Biochemist: The target is SoxS from Paracoccus, and the binder is a nanobody.

Target sequence: MSLPLPRAPLLHRRVMLALPLALAGAALPAYADVVDWGRTPLRLLMVDKPGCVYCAAWDRQIAPGYAASPEGRQAPLLRVDMGGPWPDGLALASHPFVTPTFILLREGMEVGRIEGYPGADGFYPRLAALLAAV

Starting nanobody: EVQLVESGGGLVQPGGSLRLSCAASGSISSDNNTAWYRQAPGKGRELVAGITRSGILLYADSVKGRFTISRDNAKNTLYLQMNSLRPEDTAVYYCAFMRPRRSPGNRKSYWGQGTLVTVSS

In silico complex, binder last:
Amino acid sequence: MSLPLPRAPLLHRRVMLALPLALAGAALPAYADVVDWGRTPLRLLMVDKPGCVYCAAWDRQIAPGYAASPEGRQAPLLRVDMGGPWPDGLALASHPFVTPTFILLREGMEVGRIEGYPGADGFYPRLAALLAAV
Amino acid sequence: EVQLVESGGGLVQPGGSLRLSCAASGSISSDNNTAWYRQAPGKGRELVAGITRSGILLYADSVKGRFTISRDNAKNTLYLQMNSLRPEDTAVYYCAFMRPRRSPGNRKSYWGQGTLVTVSS
Repeated sequence: MSLPLPRAPLLHRRVMLALPLALAGAALPAYADVVDWGRTPLRLLMVDKPGCVYCAAWDRQIAPGYAASPEGRQAPLLRVDMGGPWPDGLALASHPFVTPTFILLREGMEVGRIEGYPGADGFYPRLAALLAAV
Repeated sequence: EVQLVESGGGLVQPGGSLRLSCAASGSISSDNNTAWYRQAPGKGRELVAGITRSGILLYADSVKGRFTISRDNAKNTLYLQMNSLRPEDTAVYYCAFMRPRRSPGNRKSYWGQGTLVTVSS
């Protein structure tokens, strides 16, 4: 006698369940070029390029502590290469032409910028001044 | 399919006023970030004023206190009231509607053709 019952619908779901959990861990690459400007009211856009000496200095001196800083918690970093691709929905005051350029964005619209890297002692005071003006 | 048409530019003397309008055709909602940009001869395009999707107003420092941006959602129209105009405000003025999104494959920004503002004696 063959089995009288087909597999329960719940057992059929078991084969499919592994897929949802795997997708949750792999979603990071899809966010690289799409930004939800409405989710985080402020962002700091860092415009860099390959071989940028002052970008490398910022990466050594500021980047390790940025996310935990008061400024970094207010305006999480978003990095873009000067040559693109640029995220959709940006409203920059002008096209940047120096690297690094740091642009404070409110919902994707530029509030102010820091052109160039002013050094470890100068960076946070300049950024704090931009944040105070929002 | 969405078209933006600017109007209201012209020749005006220093100290004068102009009101720019940007009418959006088609079904475009108030969910966009919206802005006025300008481009003076020989210069890059620069942001003048904006209204975020959530209604926050933003102004370039050079126009604060002189320009007022507003939006009429029922008419899908963006306005720029420009008072106390100066020769350095001479530029082609463009409106832009920009869709903010969390996770799509592409995003669209809509731009008008521009309207010329000349501030000259």

Where does it sit?

Structural biologist: Against target loops around Val34 and Ala91, and the stretch from Arg106 to Met109. Numbering is sequential along each chain, with no antibody scheme. All structures and binding outcomes here are computed, not measured.

Biochemist: Is N32S+T34S expected to increase affinity?

Structural biologist: Yes, an increase is expected, and this becomes the working design. In CDR1, position 32 has no steady contact and position 34 only grazes target Met109, before and after. The pose shifts and binder Leu58 gains target Val111, so the benefit may be indirect. Neither substitution can be credited alone.

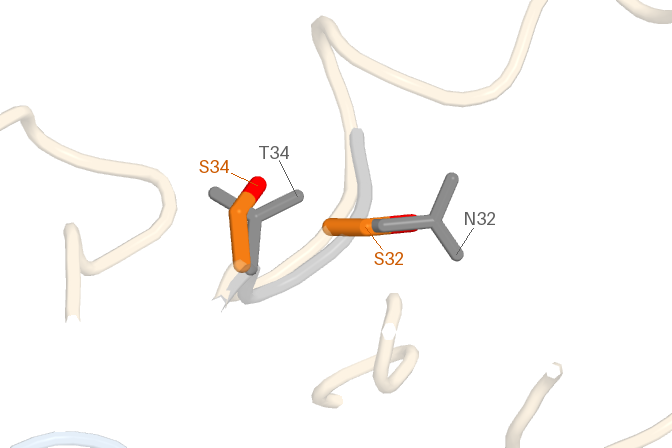
N32S+T34S, with no target residue near enough to draw; close-ups show old side chains gray, new ones orange and target residues blue. In every panel, a dashed line is a polar contact in that particular model; the text counts only contacts that most of the models share.

Biochemist: Tell me whether A35M+S54R affects binding.

Structural biologist: It seems to: predicted binding weakens sharply, with no reliable pose. Binder Ala35 lies just against target Met109, and Ser54 in CDR2 hydrogen-bonds to target Glu107. Either larger replacement could crowd the interface.

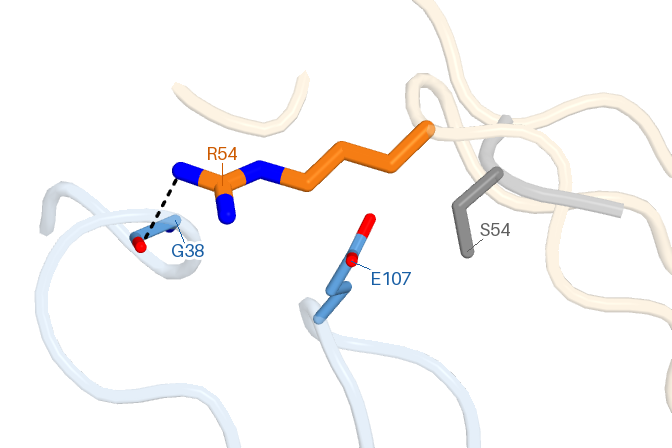
S54R with target Gly38 and Glu107.

Biochemist: Tell me plainly whether M98N helps or harms.

Structural biologist: It harms predicted binding. Met98 in CDR3 rests against target Gly89 and Ala91. Asparagine keeps the Ala91 contact and hydrogen-bonds to the Gly89 and Leu90 backbone, but the pose moves. Framework Tyr37 and Leu47 lose their hydrogen bonds to the backbone of target Leu92 and Ala93, which may outweigh the new contacts.

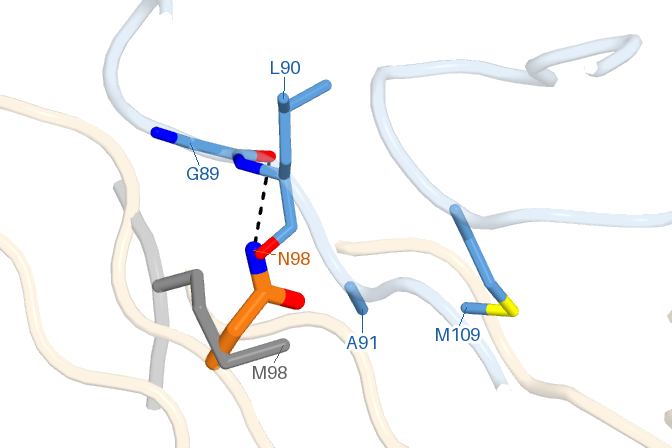
M98N with target Gly89, Leu90, Ala91 and Met109.

Biochemist: Any binding benefit from S34G?

Structural biologist: No benefit and no harm predicted, so we keep serine. The pose shifts, but both residues merely brush target Met109, suggesting the serine side chain contributes little.

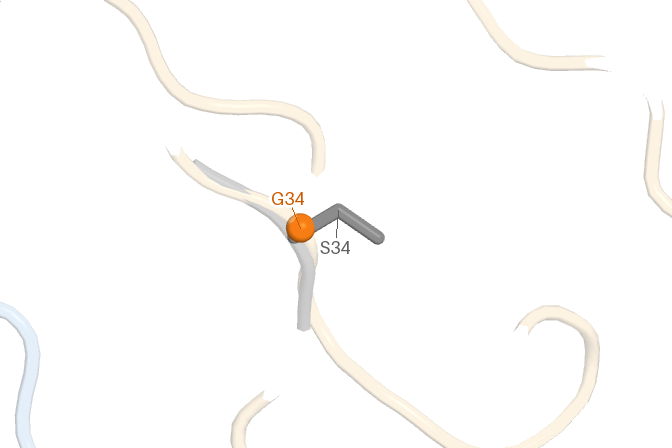
S34G, with the old binder laid onto the new pose and no target residue near enough to draw.

Biochemist: Would you expect S54H+L58F to help the binder engage?

Structural biologist: No, it should greatly hinder engagement; no convincing complex emerges. The pair replaces both the serine bonded to target Glu107 and the CDR2 leucine lying against target Met109 and Val111. Rings may fit poorly, but I can't apportion the blame.

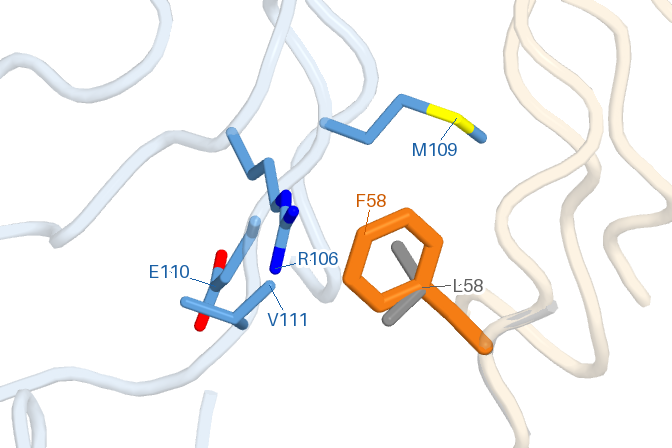
L58F with target Arg106, Met109, Glu110 and Val111.

Biochemist: Is G50T expected to raise affinity?

Structural biologist: No, a large decrease is expected, and the model finds no dependable pose. Gly50 in CDR2 lightly touches target Met109. A branched side chain probably takes space that methionine needs, or strains the binder's backbone.

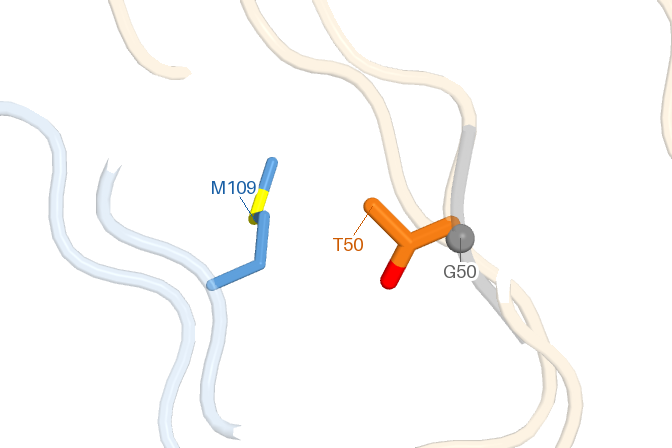
G50T with target Met109.

Biochemist: Tell me whether M98F affects binding.

Structural biologist: It seems to: predicted binding improves, and Phe98 joins the working design. With a shift in pose, the ring retains methionine's contacts with target Gly89 and Ala91 and adds Leu90. A broad, flat side chain plausibly covers this loop better.

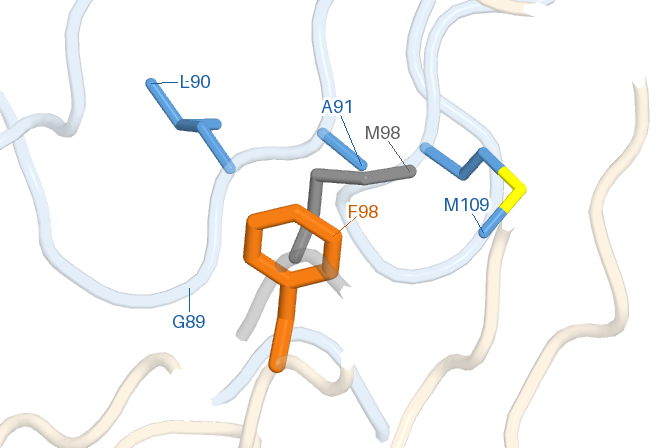
M98F with target Gly89, Leu90, Ala91 and Met109.

Biochemist: Plainly, does F98L help or harm?

Structural biologist: It harms, by prediction. Leucine still meets target Gly89 and Ala91 but loses Leu90, although binder Thr52 gains Met109. Hydrophobicity alone seems insufficient: of the residues tried here, only phenylalanine packs against all three loop positions.

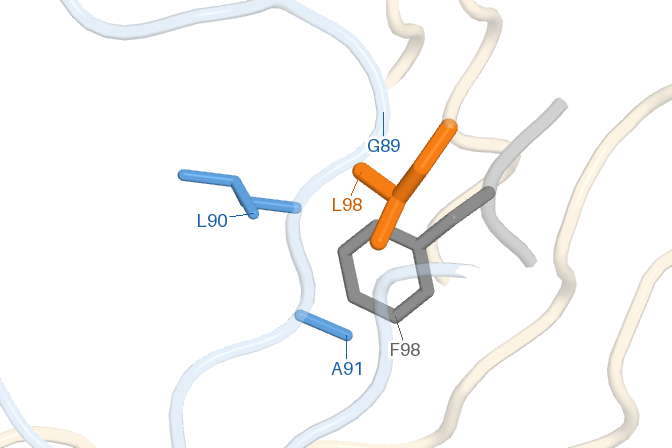
F98L with target Gly89, Leu90 and Ala91.

Biochemist: Any benefit from S109F?

Structural biologist: None; it's a predicted liability. Binder Ser109 in CDR3 has no lasting contact, and phenylalanine only skims target Arg7 and Leu90. Binder Phe98 trades target Leu90 for Met109, while Leu58 loses target Val111. The added ring may disturb more useful packing than it supplies.

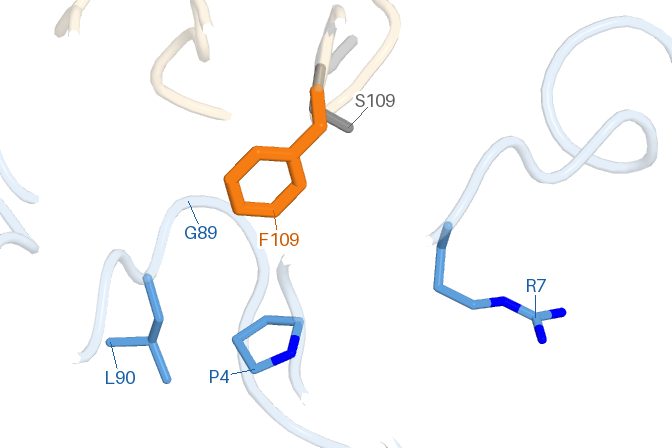
S109F with target Pro4, Arg7, Gly89 and Leu90, the old binder laid onto the new pose.

Biochemist: Would you expect L58P+R107S to help engagement?

Structural biologist: No, it should hinder it severely, leaving no credible pose. Binder Arg107 has no steady partner, whereas Leu58 covers target Met109 and Val111. Proline is my suspect, since it shortens that side chain and constrains the backbone, but the pair doesn't isolate it.

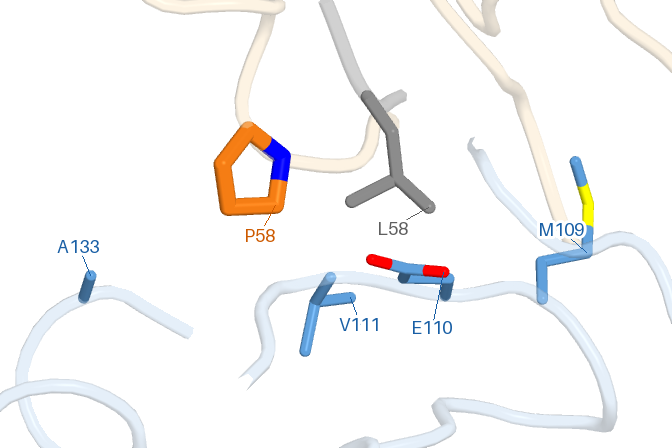
L58P with target Met109, Glu110, Val111 and Ala133.

Biochemist: Is P100R+N106E expected to increase affinity?

Structural biologist: Yes, an increase is expected, and both enter the working design. In CDR3, Pro100 grazes target Trp37, while its arginine replacement grazes Val34, Val35 and Asp88. Binder position 106 makes no steady contact either way. The clearest gain belongs to binder Arg101, which forms a salt bridge and a backbone hydrogen bond with target Asp88. Perhaps the loop settles differently, though either substitution could be responsible.

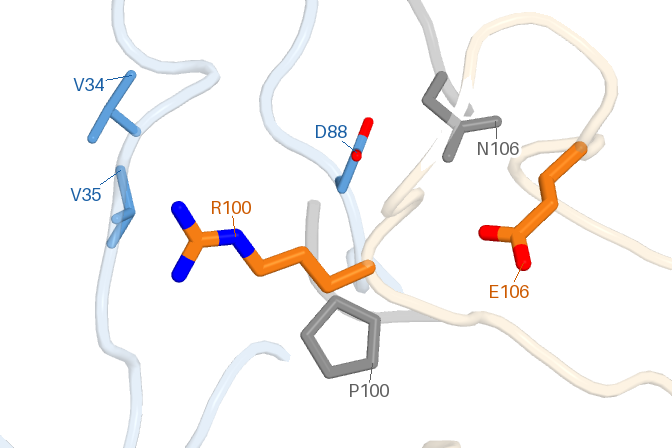
P100R+N106E with target Val34, Val35 and Asp88, the old binder laid onto the new pose.

Biochemist: Tell me whether S54E affects binding.

Structural biologist: It seems to: modelled binding weakens drastically, without a trustworthy pose. Serine's hydrogen bond to target Glu107 gives way to an acid that could repel it. Arginine and histidine also fare badly here, albeit in paired substitutions, so size may matter as well as charge.

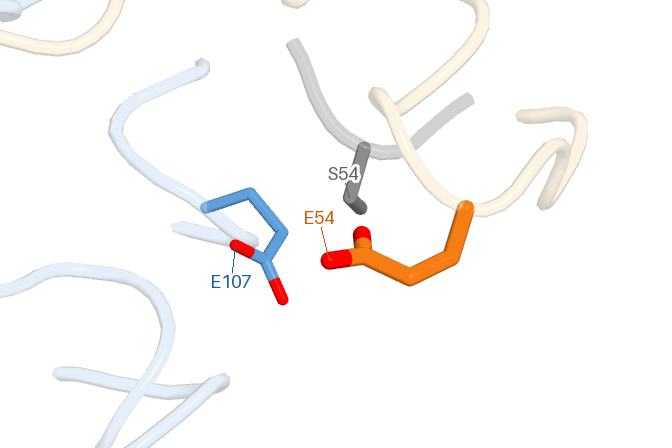
S54E with target Glu107.

Biochemist: Tell me plainly whether I56R+L58Y helps or harms.

Structural biologist: It harms predicted binding. Ile56 in CDR2 packs against target Arg106 and Glu107; arginine keeps only Arg106, bringing two positive charges together. Tyr58 retains leucine's contact with target Met109 and adds Val111, so a ring can fit there. Repulsion is the likelier cause, though it isn't tested alone.

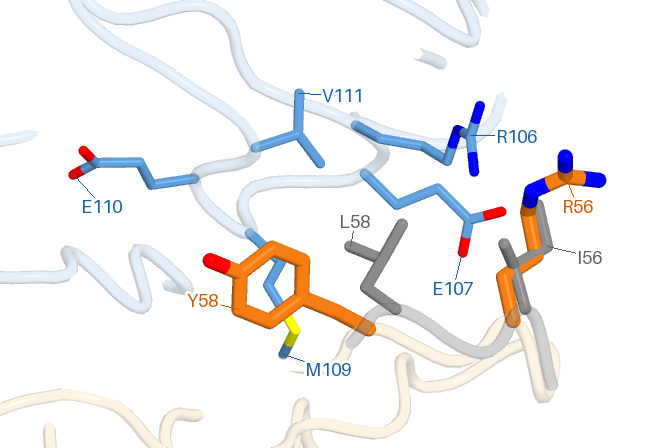
I56R+L58Y with target Arg106, Glu107, Met109, Glu110 and Val111.

Biochemist: Any binding benefit from N33T+T52G?

Structural biologist: None. It's a major predicted liability, with no well-defined complex. Binder Asn33 hydrogen-bonds to the backbone of target Gly89 and Glu107 and leans on Met109. Binder Thr52 also bonds to and packs against Glu107. A shorter side chain at 33 and none at 52 probably dismantle that network, though their shares are unknown.

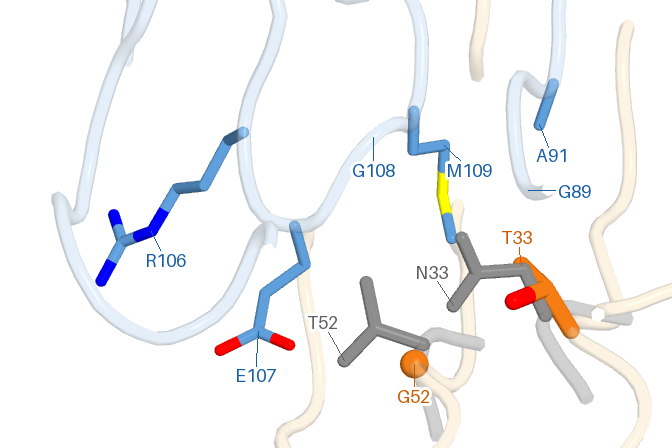
N33T+T52G with target Gly89, Ala91, Arg106, Glu107, Gly108 and Met109.

Biochemist: Would you expect R53Y to help the binder engage?

Structural biologist: Yes, it should help, and we keep it. Arg53 in CDR2 has no stable partner. Tyrosine lies against target Trp37 and Glu107 and hydrogen-bonds to the Gly38 backbone, apparently suiting a spot with room for both a ring and a polar group. Binder Arg100 also gains Trp37, and Arg102 takes over the Asp88 salt bridge from Arg101.

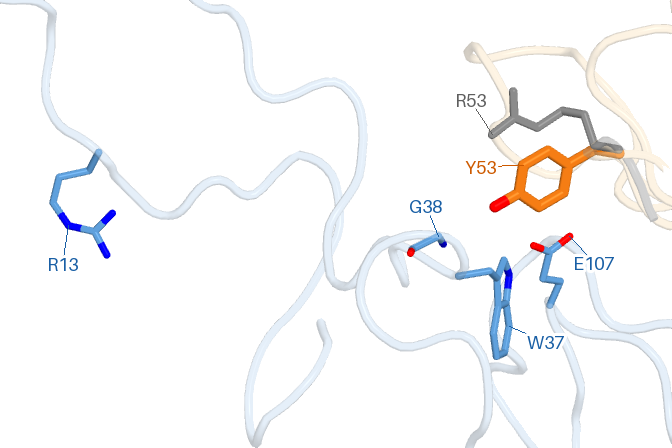
R53Y with target Arg13, Trp37, Gly38 and Glu107.

Biochemist: Which design is best overall?

Structural biologist: That one, carrying N32S+T34S+R53Y+M98F+P100R+N106E. It is predicted to bind far better than the start, with a confidently modelled interface.

Final sequence: EVQLVESGGGLVQPGGSLRLSCAASGSISSDSNSAWYRQAPGKGRELVAGITYSGILLYADSVKGRFTISRDNAKNTLYLQMNSLRPEDTAVYYCAFFRRRRSPGERKSYWGQGTLVTVSS

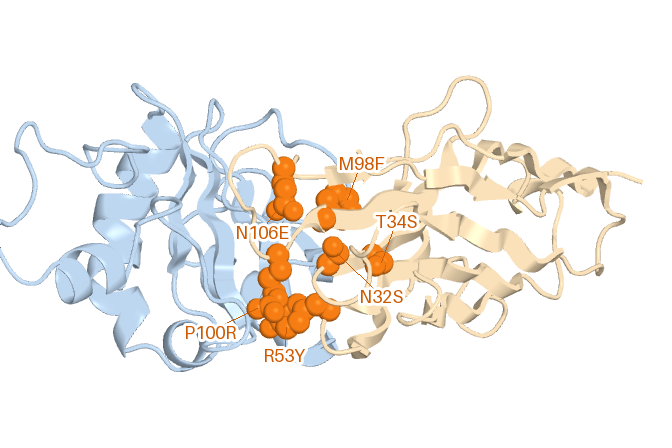
The final complex, with the target pale blue, the binder pale orange and side chains differing from the start as orange spheres.

Biochemist: What does this target want from a binder?

Structural biologist: The predictions favor compact hydrogen-bonding residues around target Glu107, supplied by binder Asn33, Thr52 and Ser54. They favor aromatics in two places: Tyr53 against target Trp37, and Phe98 across target Gly89 to Ala91. Binder Ile56 and Leu58 provide nonpolar cover for target Arg106 and Met109, while framework Tyr37 and Leu47 hold the target loop at Leu92 and Ala93. Positive CDR3 residues, here Arg102 and Lys108, pair with target Asp88.

They disfavor threonine in place of binder Gly50, acid at 54, a smaller residue replacing Phe98, and phenylalanine at 109. On the weaker evidence of paired substitutions, also avoid bulk at 54, positive charge at 56, proline at 58, and trimming 33 and 52 together.